Engineer: The target is a diguanylate cyclase from Alphaproteobacteria.

Target sequence: MPAYGQAAIARTIGMKPKLGARIEEELVSGWNRAATQHVSLSLLVIEIDRFREYFTAYGKPATDATTGRVMQAIADALPRDGDLCLRMGRATFVIVLPDLPALMARATAKNITTAIRKAGLPHKDSHAGSITLSMGLAVGNPRGAYDKKFFEAAAEALKKAQRKGINRVESVDLRPAQEKKRKAA

Starting minibinder: SLKGVTKEQRADVKGFMERFIREQWAKGIYDDEEIIRRLLRIYPKIPDGHPDLKELQIEVLREALAEMNQ

In silico complex, binder last:
Amino acid sequence: MPAYGQAAIARTIGMKPKLGARIEEELVSGWNRAATQHVSLSLLVIEIDRFREYFTAYGKPATDATTGRVMQAIADALPRDGDLCLRMGRATFVIVLPDLPALMARATAKNITTAIRKAGLPHKDSHAGSITLSMGLAVGNPRGAYDKKFFEAAAEALKKAQRKGINRVESVDLRPAQEKKRKAA
Amino acid sequence: SLKGVTKEQRADVKGFMERFIREQWAKGIYDDEEIIRRLLRIYPKIPDGHPDLKELQIEVLREALAEMNQ
């Protein structure tokens, strides 16, 4: 199947603009490792809530410092020493978690939420008075070549968290549907 | 929480523990207590704020070890 249709699909469903080369490399690498080992893959896409309002209120130097602290707090909350927090644009972070059970991936999201709350980074235009995060979590059983729908699922879960009022995690487990399709084939 | 864990979720964790055990055996690590220590050392951040989940992980690892050693 030609790759041309995948790019068009991503734009149609409101995917964020192009992923950076580093993030795409890590997504493909995590996907291929999980597919080869026949294990699950979790993907966490995280966005700072009310980021535009923060930039307007505090200016660029404060925003850069605060996003650096947010990135460090996320990285410190990851379950394994080799797990990475990747930055996508100004306010979005991506975490690729191969071979981590869905319960542990959900616990990671809660640990990140707790770490950000404890950091207590002021945000005068936030409902919480401090920086909060919205997150989308996708879980899948990769097979074959990297499927961009996996990232799209995590990104859509993030949008759902934002629509529901921000400062929350939404998740989607793709494995039941993937298993049903494989049995039907 | 152990109360909120479905059978499917528990099976997912058990599959992970079986793979982890096989990885330790492949490295020449066969002592059950050492395998448990290695799990806790490798995943130290899972989940300090969730004692029920840590307890589940240890419980399921011990269960998998008992079954695989038979």
């Amino acid at each position: 199947m030609p790759a041309y249709g995948q790019a068009a699909i991503a734009r149609t469903i409101g995917m964020k603009p192009k992923l950076g080369a580093r993030i795409e490399e890590e997504l493909v690498s995590g996907w291929n490792r999980a597919a080869t080992q026949h294990v699950s893959l979790s993907l966490l896409v995280i966005e700072i809530d009310r980021f535009r309002e923060y930039f307007t209120a505090y200016g660029k130097p404060a925003t850069d410092a605060t996003t650096g602290r947010v990135m460090q707090a996320i990285a410190d909350a990851l379950p394994r020493d080799g797990d990475l927090c990747l930055r996508m644009g100004r306010a979005t972070f991506v975490i690729v978690l191969p071979d981590l059970p869905a319960l542990m991936a959900r616990a990671t999201a809660k640990n990140i939420t707790t770490a950000i709350r404890k950091a207590g980074l002021p945000h005068k235009d936030s409902h919480a008075g401090s920086i909060t995060l919205s997150m989308g979590l996708a879980v899948g059983n990769p097979r074959g070549a990297y499927d961009k729908k996996f990232f799209e699922a995590a990104a859509e879960a993030l949008k759902k968290a934002q629509r529901k009022g921000i400062n929350r995690v939404e998740s989607v487990d793709l494995r039941p549907a993937q298993e049903k399709k494989r049995k039907a084939a | 929480s152990l109360k909120g864990v479905t059978k499917e979720q528990r099976a997912d964790v058990k599959g992970f523990m079986e793979r982890f055990i096989r990885e330790q055996w492949a490295k020449g690590i066969y002592d059950d207590e050492e395998i448990i220590r290695r799990l806790l050392r490798i995943y130290p951040k899972i989940p300090d704020g969730h004692p029920d989940l840590k307890e589940l992980q240890i419980e399921v690892l011990r269960e998998a070890l008992a079954e695989m050693n038979q």

Analyst: All structures and binding outcomes here are computer predictions, not measurements.

Engineer: The first design changes the binder with Q9→N, R19→L and I46→T. In helix 1, Q9 touches target L103, while R19 meets target V39 and forms a salt bridge with D99. Loop residue I46 rests on target M104. What happens?

Analyst: Predicted affinity is far lower, so the starting binder remains the current lead. No reliable bound arrangement emerges. Leucine cannot keep the salt bridge, and the other two side chains shrink, but the blame cannot be divided among them.

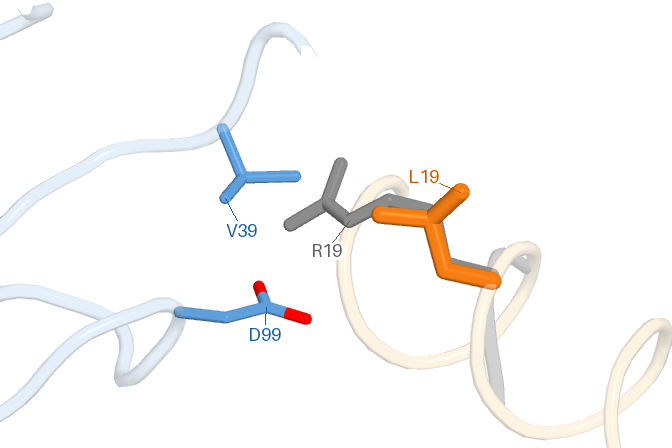
R19→L is overlaid on the earlier pose near target V39 and D99, with the old side chain gray, the new one orange and target residues blue. These views use one predicted model apiece and draw its polar contacts as dashes; the text counts only contacts that most of the models share.

Engineer: What about F16→I, M17→I and H50→K? In helix 1, F16 lies against target D99, P101 and M104, while M17 has no consistent contact. Loop residue H50 touches target K110.

Analyst: Predicted affinity falls sharply, and the changes are dropped. The binder cannot be placed with confidence. Isoleucine may cover less surface than the ring, and lysine may repel target K110, though neither effect is isolated.

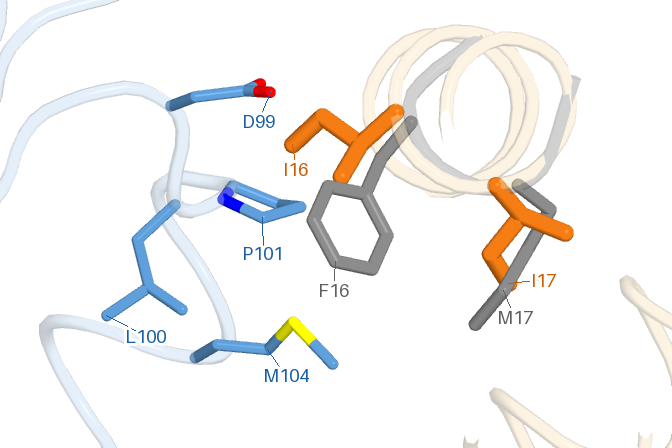
F16→I and M17→I are overlaid on the earlier pose near target D99, L100, P101 and M104.

Engineer: Next come F16→D, at that same ring, and Y43→M, at a loop residue resting against target R80.

Analyst: This design has far lower predicted affinity than the current lead, which stays. There is no dependable pose to inspect. Aspartate would put a negative charge near target D99 and remove a nonpolar contact, although losing the tyrosine could also matter.

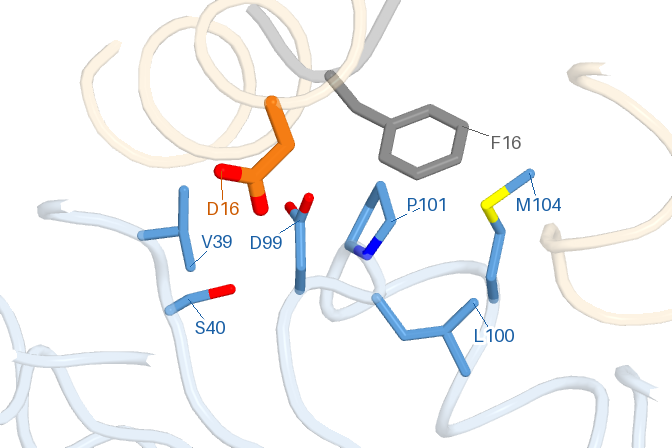
F16→D is overlaid on the earlier pose among target residues including D99, P101 and M104.

Engineer: And D12→Q with F16→M? Besides the ring, this replaces a helix 1 aspartate that touches target P101, hydrogen-bonds to the A102 backbone and forms a salt bridge with R175.

Analyst: Again predicted affinity is much lower, and neither change is kept. The binding mode is uncertain. Glutamine lacks the charge for the salt bridge, and flexible methionine may be a poor substitute for a flat ring.

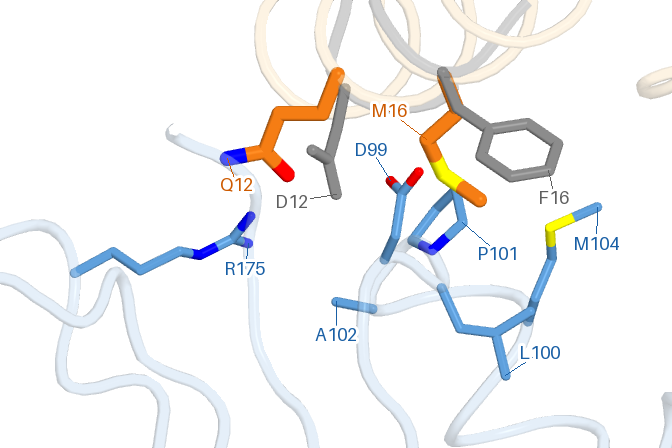
D12→Q and F16→M are overlaid on the earlier pose near target P101, A102, M104 and R175.

Engineer: How does Q57→L fare? This glutamine sits in helix 3, against target M104.

Analyst: Predicted affinity is far higher, making this the current lead. L57 still touches target M104, and a nonpolar leucine probably suits that methionine better than a polar amide does. Binder H50 also gains contact with target A107 and a hydrogen bond to N111.

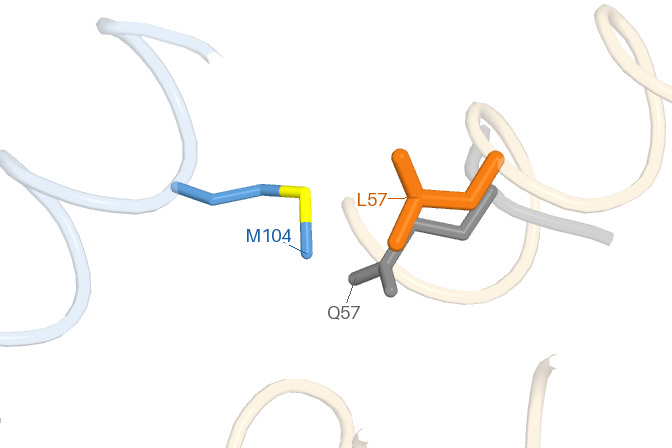
Q57→L is shown beside target M104.

Engineer: On that background, the next design has I42→L and L57→F. I42, in helix 2, only grazes target P79, and L57 contacts target M104.

Analyst: Predicted affinity is lower, so I42 and L57 stay. F57 reaches target P101 as well as M104, but L42 makes no lasting contact, and binder I46 loses its contact with target P79. Either change might disturb the neighboring fit. Reaching an extra residue does not guarantee a gain.

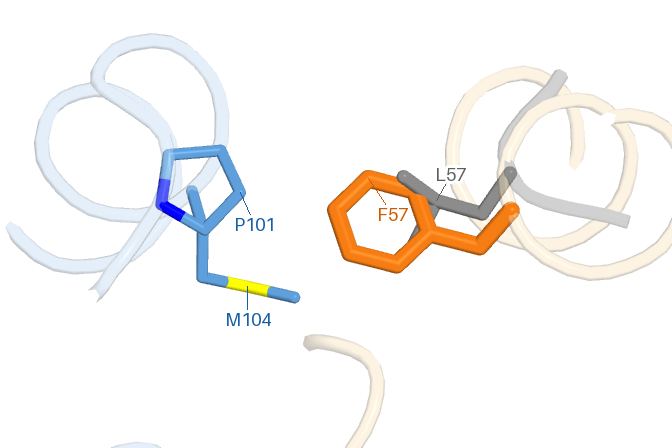
L57→F is shown with target P101 and M104.

Engineer: What does F16→D do alone? In the current lead, the ring rests on target P101.

Analyst: It lowers predicted affinity greatly, so F16 is retained. No convincing complex is modelled. This time the loss belongs to one change, plausibly because a small acid replaces nonpolar packing close to the target's acidic D99.

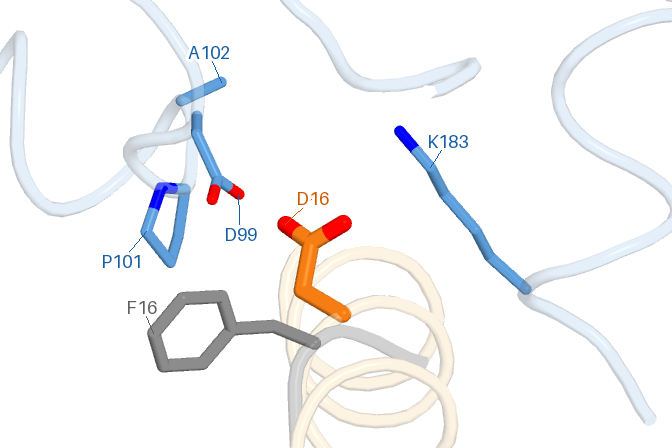
F16→D is shown with target D99, P101, A102 and K183.

Engineer: Then S1→V with F16→G? S1 is at the binder's N-terminus, with no regular target partner, and F16 again starts against target P101.

Analyst: The result is far lower predicted affinity, and the current lead stands. Neither new residue holds a target contact, though binder L53 picks up target M104. Glycine adds no charge, which suggests that losing the ring is itself costly. It may also loosen helix 1, and a contribution from V1 cannot be excluded.

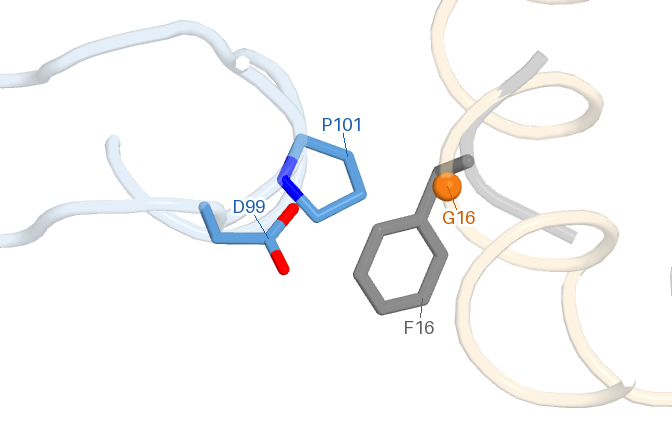
F16→G is shown near target D99 and P101.

Engineer: Now D12→E, E23→K and Y30→H. D12 engages target P101, A102 and R175. E23, also in helix 1, lies near the similarly charged target D99, and loop residue Y30 has no stable contact.

Analyst: Predicted affinity rises, and all three changes enter the current lead. E12 preserves the aspartate's interactions, K23 forms a salt bridge with target D99, and H30 stays unengaged. Turning repulsion into attraction is the likeliest explanation, although K23 is not tested alone.

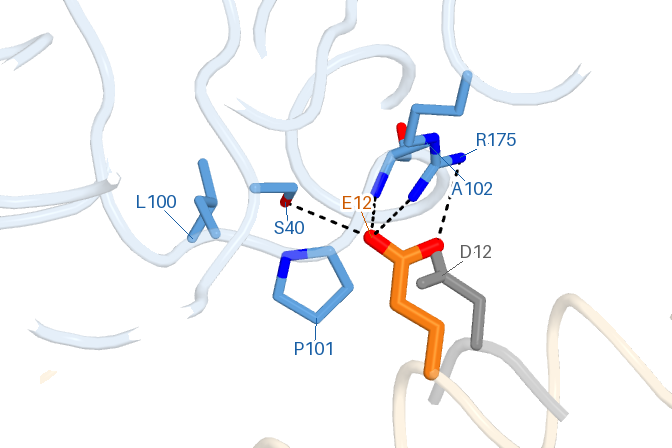
D12→E is shown with target S40, L100, P101, A102 and R175.

Engineer: What follows from E12→K? The glutamate touches target P101, hydrogen-bonds to the A102 backbone and pairs with R175.

Analyst: Predicted affinity drops steeply, so E12 stays. K12 loses those interactions and places a positive charge near target R175. Binder K23 also loses its bridge to target D99, and binder K45 its hydrogen bond to the target D76 backbone. The repulsion may shift the binder enough to disturb distant contacts.

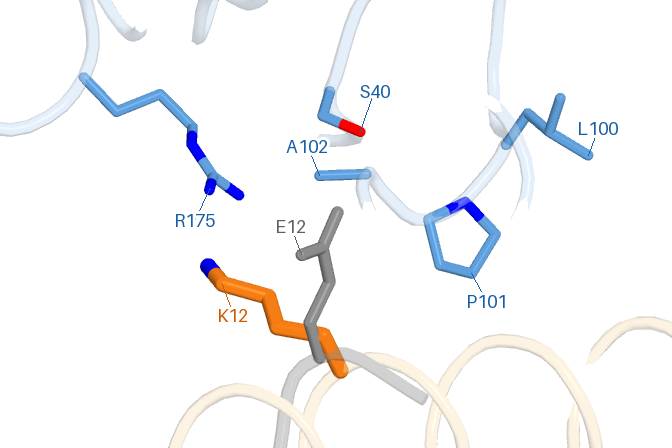
E12→K is shown with target S40, L100, P101, A102 and R175.

Engineer: How about K27→L in helix 1 and L39→F in helix 2? Neither original residue consistently touches the target.

Analyst: This pair gives higher predicted affinity and joins the current lead. F39 now reaches target M104, while L27 has no persistent partner. The larger ring probably adds nonpolar packing around the methionine, though an indirect benefit from L27 remains possible.

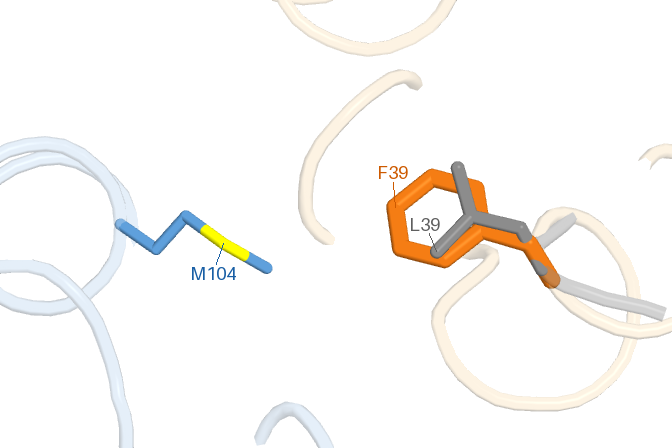
L39→F is shown beside target M104.

Engineer: The next design has G15→E in helix 1 and L40→K in helix 2, also at positions without regular target contact.

Analyst: Predicted affinity goes down, and both changes are discarded. Neither new side chain engages the target, but binder E12 loses a hydrogen bond it makes to target S40 in the current lead. An indirect shift is plausible, though the contacts do not reveal which change causes it.

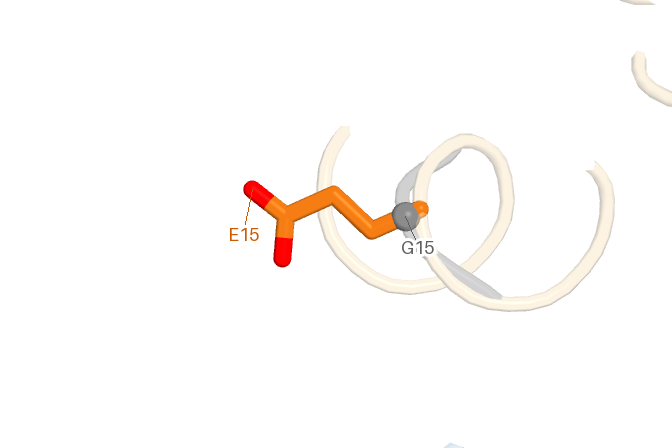
G15→E is shown with no target residue close enough to draw.

Engineer: What about S1→M and G49→P? Both are loop positions with no lasting hold on the target.

Analyst: Predicted affinity comes out lower than for the current lead, which is kept. M1 remains unengaged, P49 touches target K110, and binder P47 gains target N111. However, binder I46 loses target P79 and T108, and binder E12 loses its bond to target S40. Proline may restrict the loop to a less suitable shape.

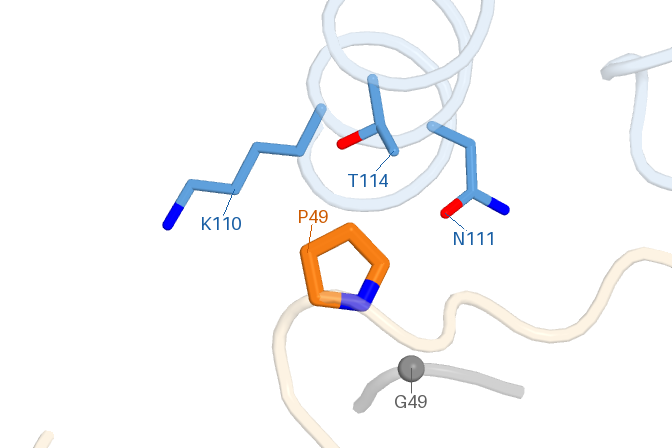
G49→P is shown with target K110, N111 and T114.

Engineer: And I21→V with W25→R? Both sit in helix 1, and neither has a consistent target partner.

Analyst: Predicted affinity is about the same, so the current lead stays. The replacements make no stable target contacts either, which may explain why even a switch from aromatic to charged is tolerated.

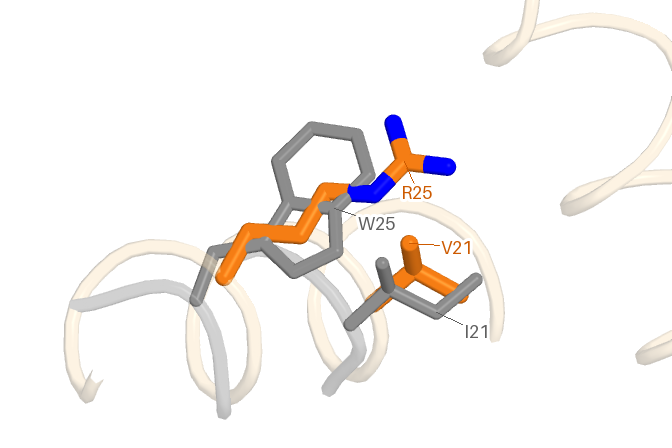
I21→V and W25→R are shown with no target residue close enough to draw.

Engineer: What happens when S1→M and I21→V are combined with M68→F in helix 3? None of the original residues keeps contact with the target.

Analyst: Predicted affinity is essentially unchanged, and the changes are not carried forward. All three positions remain unengaged. Since M1 is tolerated here, G49→P looks the likelier cause of the earlier loss.

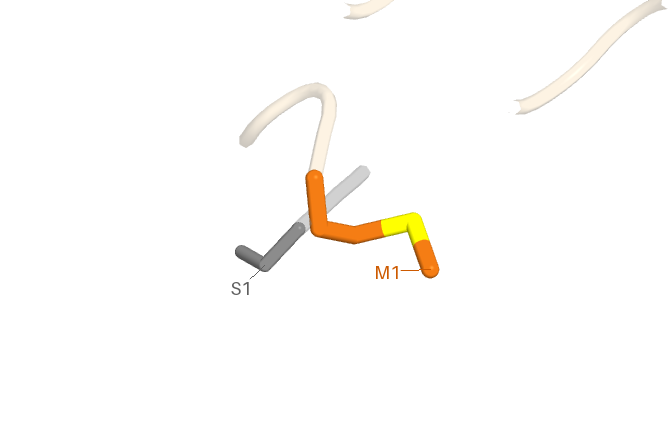
S1→M is shown with no target residue close enough to draw.

Engineer: Which design is best overall?

Analyst: The current lead, carrying D12→E, E23→K, K27→L, Y30→H, L39→F and Q57→L. Its predicted affinity is far higher than the starting binder's, and its interface is modelled with confidence.

Final sequence: SLKGVTKEQRAEVKGFMERFIRKQWALGIHDDEEIIRRFLRIYPKIPDGHPDLKELLIEVLREALAEMNQ

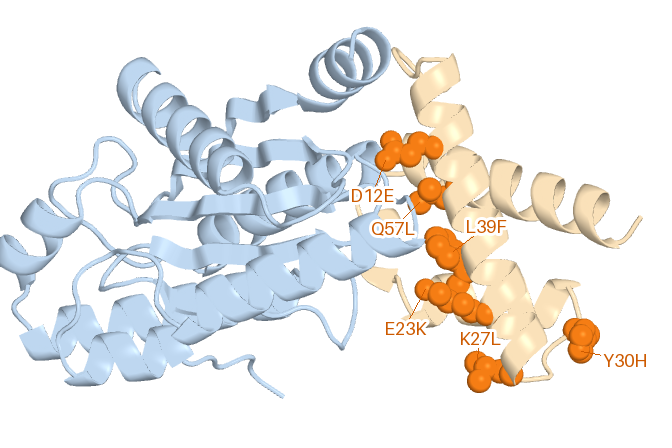
The final complex shows the target in pale blue and the binder in pale orange, with side chains that differ from the start as orange spheres.

Engineer: What does this target want from a binder?

Analyst: The predictions favor nonpolar coverage of target P101 and M104. On the binder, that means phenylalanine at 16, leucine at 57 and probably phenylalanine at 39, supported by Y43 and I46. Leucine at 57 is the one gain traced to a single change.

Around that patch, they favor complementary charges along helix 1: an acid at 12 facing target R175, and basic residues at 19 and 23 facing target D99. The best design also keeps binder V5 and Q9 against target L103, with loop hydrogen bonds from binder K45 to target D76 and N111, and from binder H50 to target N111.

The predictions argue most strongly against replacing F16 or putting a positive charge at 12. More tentatively, since these changes come in combinations, they disfavor removing R19's charge, shrinking I46, enlarging L57 to a ring and stiffening the loop with proline at 49.